# Nanobody mutations at the NirD interface

The target was the nitrite reductase small subunit NirD from Neiella.

Target sequence: MSDSWISVCDESVLVPDTGICAKVGEDHVAIFKVAGSGDLFAISNICPFGNASVLSRGLIGEVDGQLYVASPLLKQRFRLNDGVCLDDESITIATYPVRVSDGQVEIAA

Starting nanobody: QVQLVESGGGVVQTGDSLMLSCTVSGHTSGAYPVGWFRQTPRKQREFVAAIHPYSGSAIYGNSVKGRFTVSRDNAKNMVYLRMNSLKPEDTAVYFCAVIRRGYGRLTEPESYDYWGQGTQVTVSS

Modelled complex:
Amino acid sequence: MSDSWISVCDESVLVPDTGICAKVGEDHVAIFKVAGSGDLFAISNICPFGNASVLSRGLIGEVDGQLYVASPLLKQRFRLNDGVCLDDESITIATYPVRVSDGQVEIAA
Amino acid sequence: QVQLVESGGGVVQTGDSLMLSCTVSGHTSGAYPVGWFRQTPRKQREFVAAIHPYSGSAIYGNSVKGRFTVSRDNAKNMVYLRMNSLKPEDTAVYFCAVIRRGYGRLTEPESYDYWGQGTQVTVSS
């Protein structure tokens, strides 16, 4: 099977610039919808600096035209499109393909 | 399962260049950070270079910075390590690896879930 899309919620659950956490298999996944563009991002919800499932509660910001989420723990910043920690580029978190299909938010995992 | 195959190793002379390739296969290939490590029999596995998915941002070990370049071609699920100005101390088995799990530190071998079999690079003086 070349992909495996898993429905996680109705698209109406996504409030712009607010994250939700979904459990996809054993993974805790943070999903964000960007105000204006409506772009979707899915990343690991686990913040590596505390090994805590918290990133969906982080604040969205922008640097150099790229969006990030700031961890609630110590405000470490993770770029939404590739999971790179902007405060220590040797650290990364997983990203997931995400889409809306038939009114459902789906994650490839 | 994610599988990695290294190629391009061989015997070269000091000062030469060599390019290693890593083919990453699996049904979610291309979305992972890929790292290159090397090992000699007398030493611990050494971080060489790593490249992020999508952005192509790269980080390098101090011993290779300025001489080695990592790049990727996501359409072909390939990652490359171009090694310039090779020295005898670059002689090692070179491995590529990926982080599939939710997070990790790119410089640490323990963060990597899947490893290739390795390819030998030998640099003659």

Every structure and every effect on binding described here came from a predictive model's assessment of the interface, and none was measured.

## CDR2 and the CDR3 loop

Step 1, H52R in CDR2 (numbered sequentially along the chain), gave a much poorer predicted binder. The nanobody's His52 had rested against the target's Val84 and hydrogen-bonded to the backbone of its Glu89. With arginine, the model could not place the nanobody reliably. A long, charged side chain may have fitted badly where a compact ring had served.

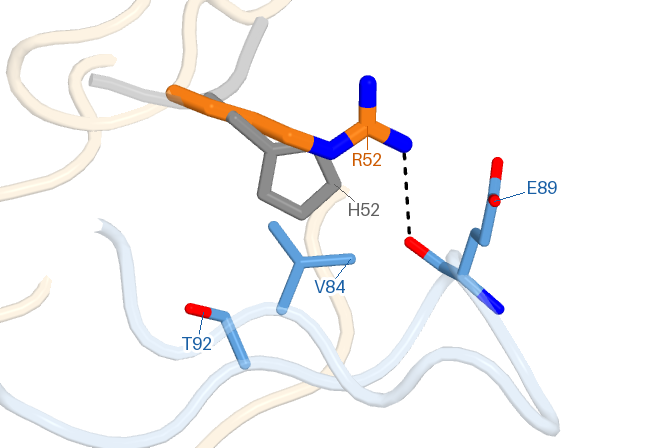
H52R near the target's Val84, Glu89 and Thr92, with the old side chain in gray, the new one in orange and target residues in blue. These views use one predicted model apiece and draw its polar contacts as dashes; only those that persist from model to model count as bonds in the text.

In step 2, R101L in CDR3 reduced predicted binding. Arg101 had only grazed the target's Ala94, yet the leucine variant had no dependable binding geometry. So faint a contact did not explain the loss.

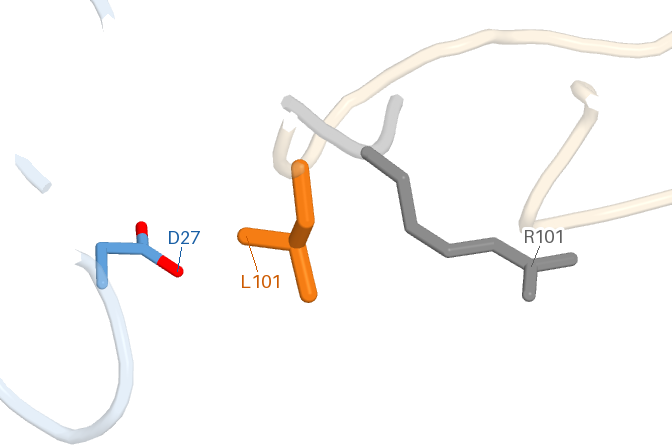
R101L, shown with the target's Asp27.

Step 3, G104A in CDR3, was computed to be unfavorable. Gly104 had formed a main-chain hydrogen bond with the target's Thr92, and the alanine variant's placement was uncertain. Alanine can make the same bond in principle, so its methyl group may have crowded the closely paired backbones or disfavored the loop's shape.

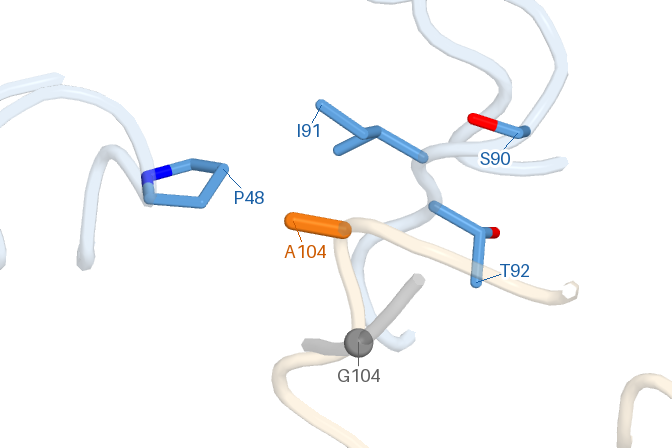
G104A laid onto the earlier design's pose, with the target's Pro48, Ser90, Ile91 and Thr92.

With G104I in step 4, the modelled interface deteriorated sharply. No trustworthy arrangement replaced the one in which glycine had bonded to the target's Thr92. That isoleucine fared worse than alanine suggested a shortage of room.

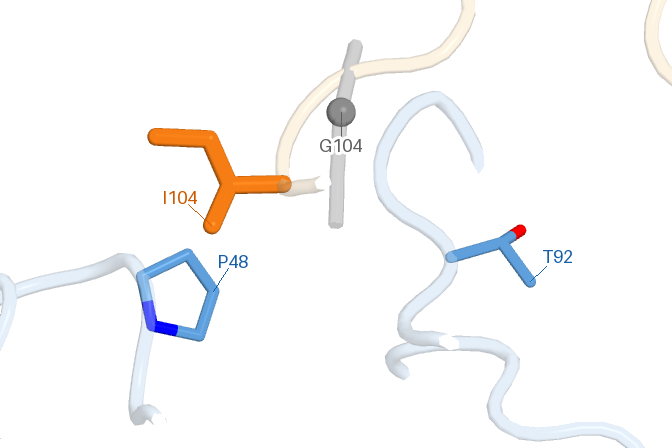
G104I beside the target's Pro48 and Thr92.

Step 5, Y103R in CDR3, was predicted to diminish binding. Tyr103 had lain against the target's Ile46, Pro48 and Ile93 while hydrogen-bonding to its Asn51. The arginine variant could not be docked with confidence. This largely nonpolar patch probably suited an aromatic ring with a polar tip better than a flexible, charged chain.

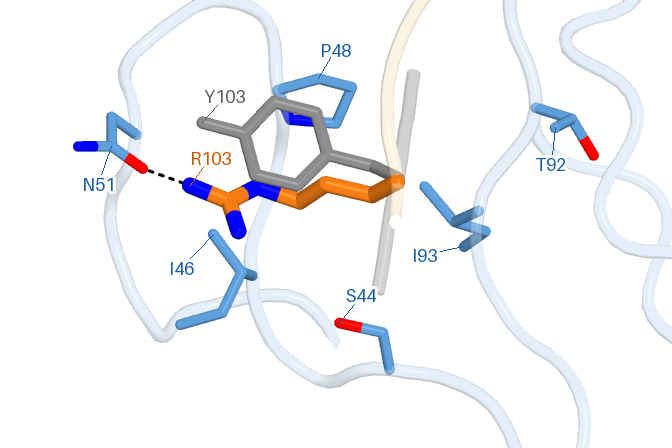
Y103R among the target's Ile46, Pro48, Asn51 and Ile93.

Predicted binding was essentially unchanged by R105T in CDR3 in step 6. Arg105 had formed a salt bridge with the target's Asp88, hydrogen-bonded to Ser90 and leaned on Ser90 and Ile91. Threonine kept only the packing with Ser90. The salt bridge therefore seemed to contribute little, as can happen when charged groups are about as well satisfied by water. The starting design remained the running best.

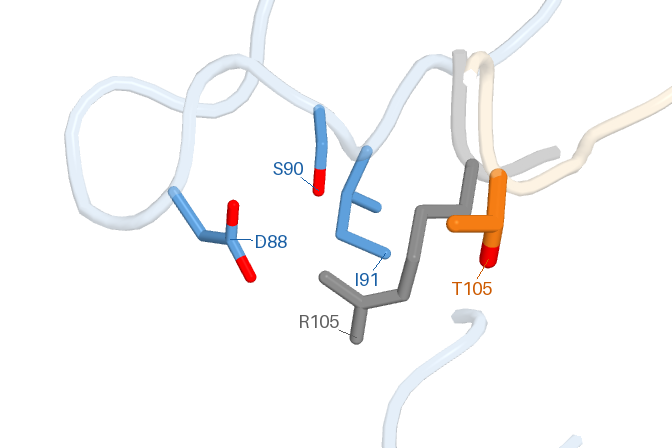
R105T with the target's Asp88, Ser90 and Ile91.

## CDR1, CDR2 and the first half of CDR3

In step 7, G30S in CDR1 produced a better predicted binder. Neither glycine nor serine made lasting contact with the target, so contacts offered no explanation. Serine may have restrained the loop, since it allows fewer backbone conformations. G30S was carried forward in the running best.

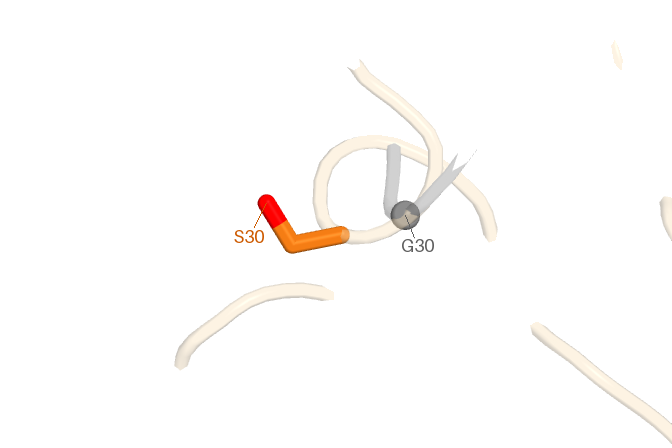
G30S, with no target residue close enough to be drawn.

Step 8 applied H52R to the Ser30 design, and predicted binding was greatly reduced. Histidine had again touched the target's Val84 and bonded to the Glu89 backbone, whereas arginine left the complex poorly defined. The CDR1 mutation had not made this substitution tolerable.

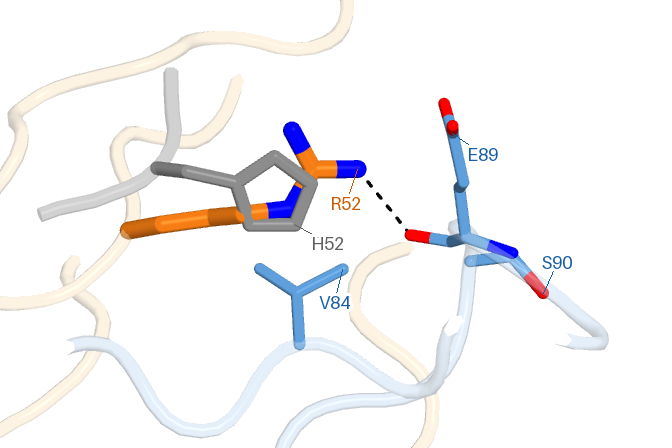
H52R near the target's Val84, Glu89 and Ser90.

The modelled interface improved greatly with G102P in CDR3 in step 9. Proline preserved glycine's main-chain hydrogen bond with the target's Ala94 and added nonpolar contact with Ile46. The neighboring nanobody residue, Tyr103, also gained packing against the target's Asn51. Proline lacks a backbone NH but can still accept a bond through its carbonyl, and its ring plausibly stiffened the loop while covering a hydrophobic side chain. G30S/G102P became the running best.

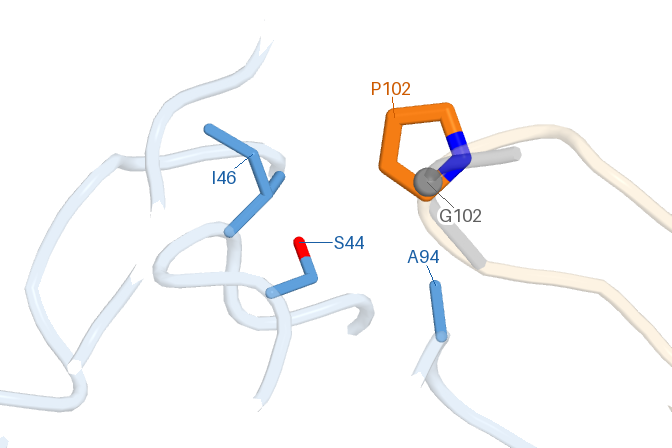
G102P with the target's Ser44, Ile46 and Ala94.

Step 10, I99G in CDR3, was computed to be strongly unfavorable. Ile99 had only brushed the target's Thr92, and glycine made no persistent contact, but the effects spread further. The nanobody lost the contacts of Pro33 with Thr92 and Tyr103 with Asn51 (its packing), as well as the bond from His52 to the Glu89 backbone. Its Pro53, Tyr54 and Ser55 gained contacts with the target's Thr92, Thr95 and Asp82, respectively, without making up the loss. Ile99 probably helped hold the binding loops in position.

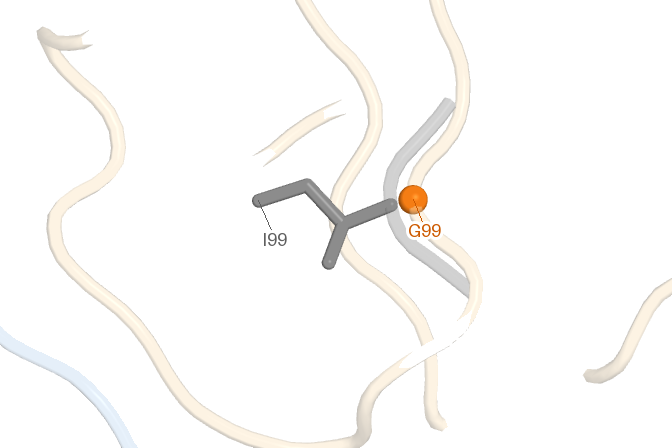
I99G with the old binder laid onto the new pose and no target residue close enough to be drawn.

## The CDR2 face and the middle of CDR3

In step 11, Y54N in CDR2 was predicted to boost binding. Tyr54 had rested on the target's Asp82. Asparagine instead sat against the target's Asn81 and hydrogen-bonded to its backbone, while the nanobody's Ser55 gained packing with Asp82. A small amide apparently matched this polar loop better than a bulky ring. The running best was now G30S/Y54N/G102P.

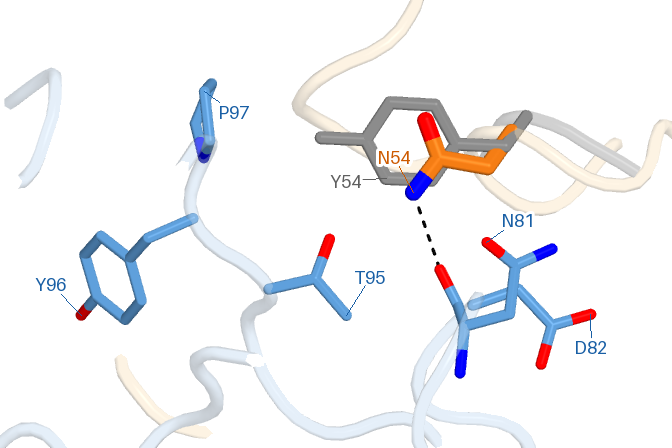
Y54N with the target's Asn81, Asp82, Thr95, Tyr96 and Pro97.

H52R, introduced into this design in step 12, yielded a poorer predicted binder, though by less than before. Here histidine contacted only the target's Val84. Arginine reached both Asp82 and Val84 and hydrogen-bonded to the Glu89 backbone, so the added contacts did not account for the outcome. The cost of confining a long, charged side chain may have outweighed them, which would fit its poor showing in each background.

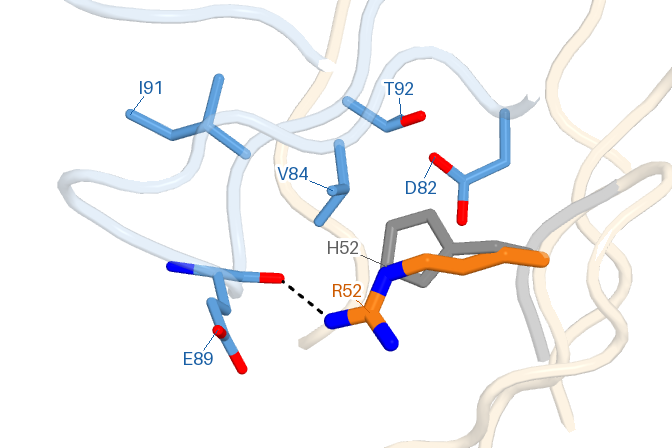
H52R among the target's Asp82, Val84, Glu89, Ile91 and Thr92.

Step 13, G104L, caused a large deterioration in the modelled interface. Glycine's backbone pairing with the target's Thr92 gave way to an unreliable placement of the nanobody. Unlike isoleucine, leucine does not branch next to the backbone, so branching alone could not explain the intolerance at this position.

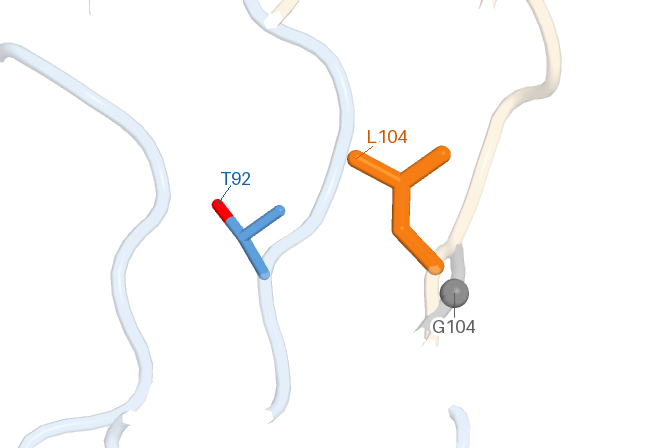
G104L beside the target's Thr92.

## The periphery and the CDR3 backbone

In step 14, T28I in CDR1 left predicted binding about the same. Thr28 had no consistent contact with the target, and isoleucine only skimmed its Pro97, Ala108 and Ala109. Such glancing contact probably buried too little nonpolar surface to matter, and the mutation was not kept.

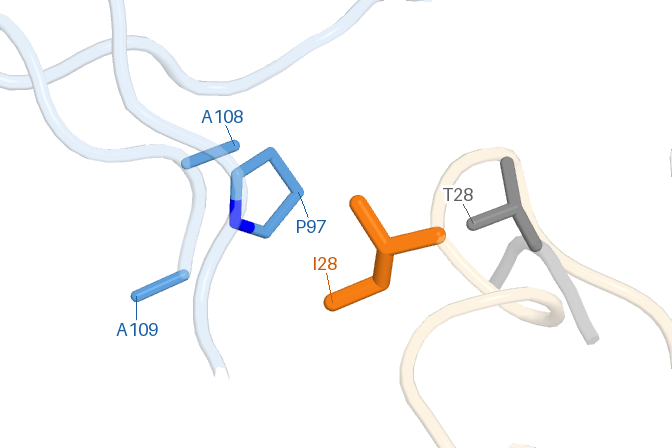
T28I near the target's Pro97, Ala108 and Ala109.

Step 15, S111D in CDR3, was computed to be roughly neutral. Neither serine nor aspartate engaged the target in a sustained way, so the new charge presumably had no partner across the interface. The running best kept Ser111.

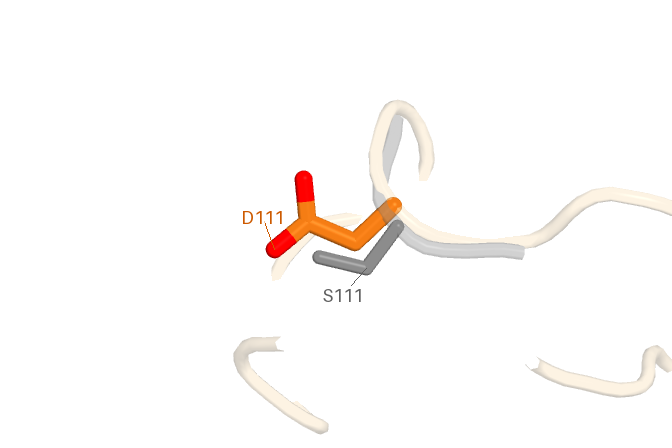
S111D, with no target residue near enough to be shown.

G104T, in step 16, was predicted to diminish binding severely. Glycine had held its main-chain bond to the target's Thr92, but the model found no convincing complex with threonine. A polar side chain thus did no better than the nonpolar ones, suggesting that the site needed glycine's small size or backbone freedom.

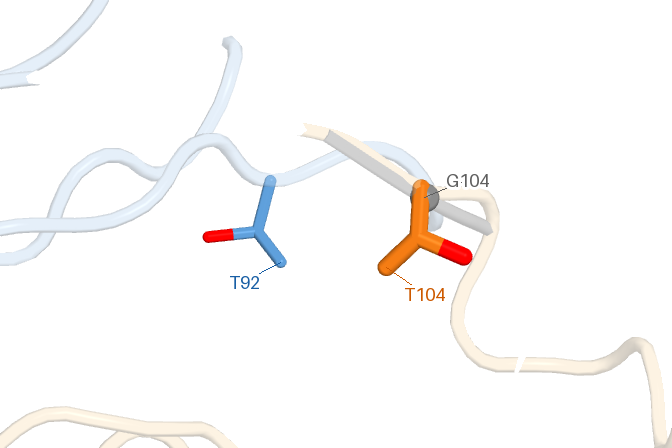
G104T beside the target's Thr92.

In step 17, predicted binding was reduced by S57I in CDR2. Ser57 had lightly touched the target's Arg79 and Asp82, and isoleucine added only a similarly faint contact with Glu89. A hydrophobic group among these charged residues may have hindered their hydration while gaining little packing.

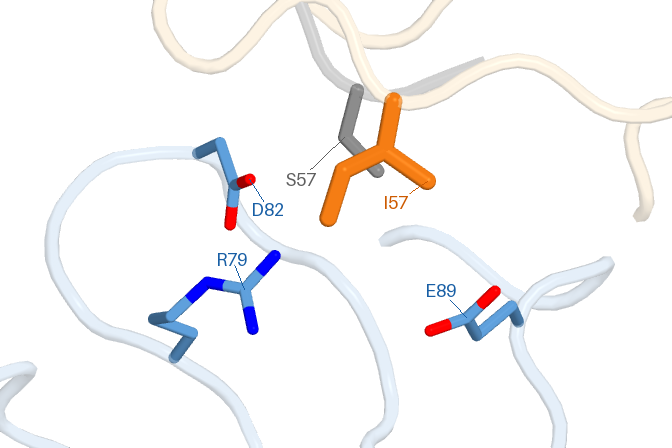
S57I with the target's Arg79, Asp82 and Glu89.

## The final complex

The best design overall was G30S/Y54N/G102P, a much better predicted binder than the starting nanobody, with a confidently modelled interface.

Final sequence: QVQLVESGGGVVQTGDSLMLSCTVSGHTSSAYPVGWFRQTPRKQREFVAAIHPNSGSAIYGNSVKGRFTVSRDNAKNMVYLRMNSLKPEDTAVYFCAVIRRPYGRLTEPESYDYWGQGTQVTVSS

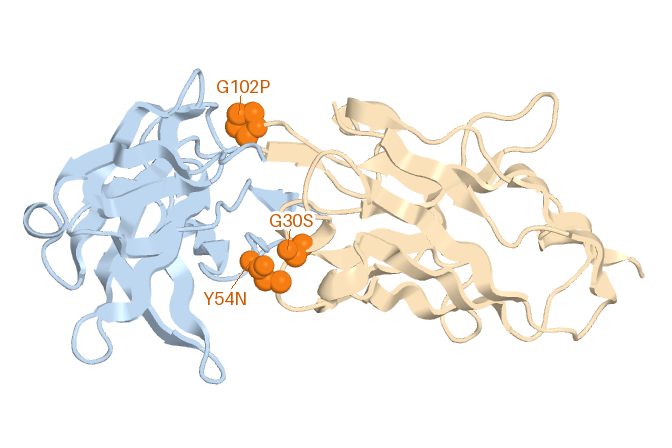
The whole final complex, with the target in pale blue, the binder in pale orange and the side chains that differ from the start as orange spheres.

## What the target wants from a binder

The predictions favored a CDR3 lying closely along the target, with the nanobody's Pro102, Gly104 and Leu106 making main-chain hydrogen bonds to the target's Ala94, Thr92 and Ser90, respectively. Proline was preferred at 102, where it also covered the target's Ile46. Position 103 favored tyrosine over arginine, with a ring for the target's Ile46, Pro48 and Ile93 and a hydroxyl for Asn51. Every replacement tried for Gly104 was predicted to be harmful, even alanine. Position 105 accepted threonine despite losing its salt bridge.

In CDR2, the predictions favored compact, polar side chains: His52 against the target's Val84, Asn54 bonded to the Asn81 backbone, and Ser57 near the charged rim. The nanobody's Ser55 bonded to the target's Asp82, and its Pro33 and Ile59 lay against Thr92 and Ser90, though these positions were not varied.

Residues with little or no target contact also mattered, as the predictions preferred the nanobody's Ser30, Ile99 and Arg101 to the alternatives tried. They argued against arginine at 52 or 103, added bulk at 104, isoleucine at 57 and removal of the side chain at 99.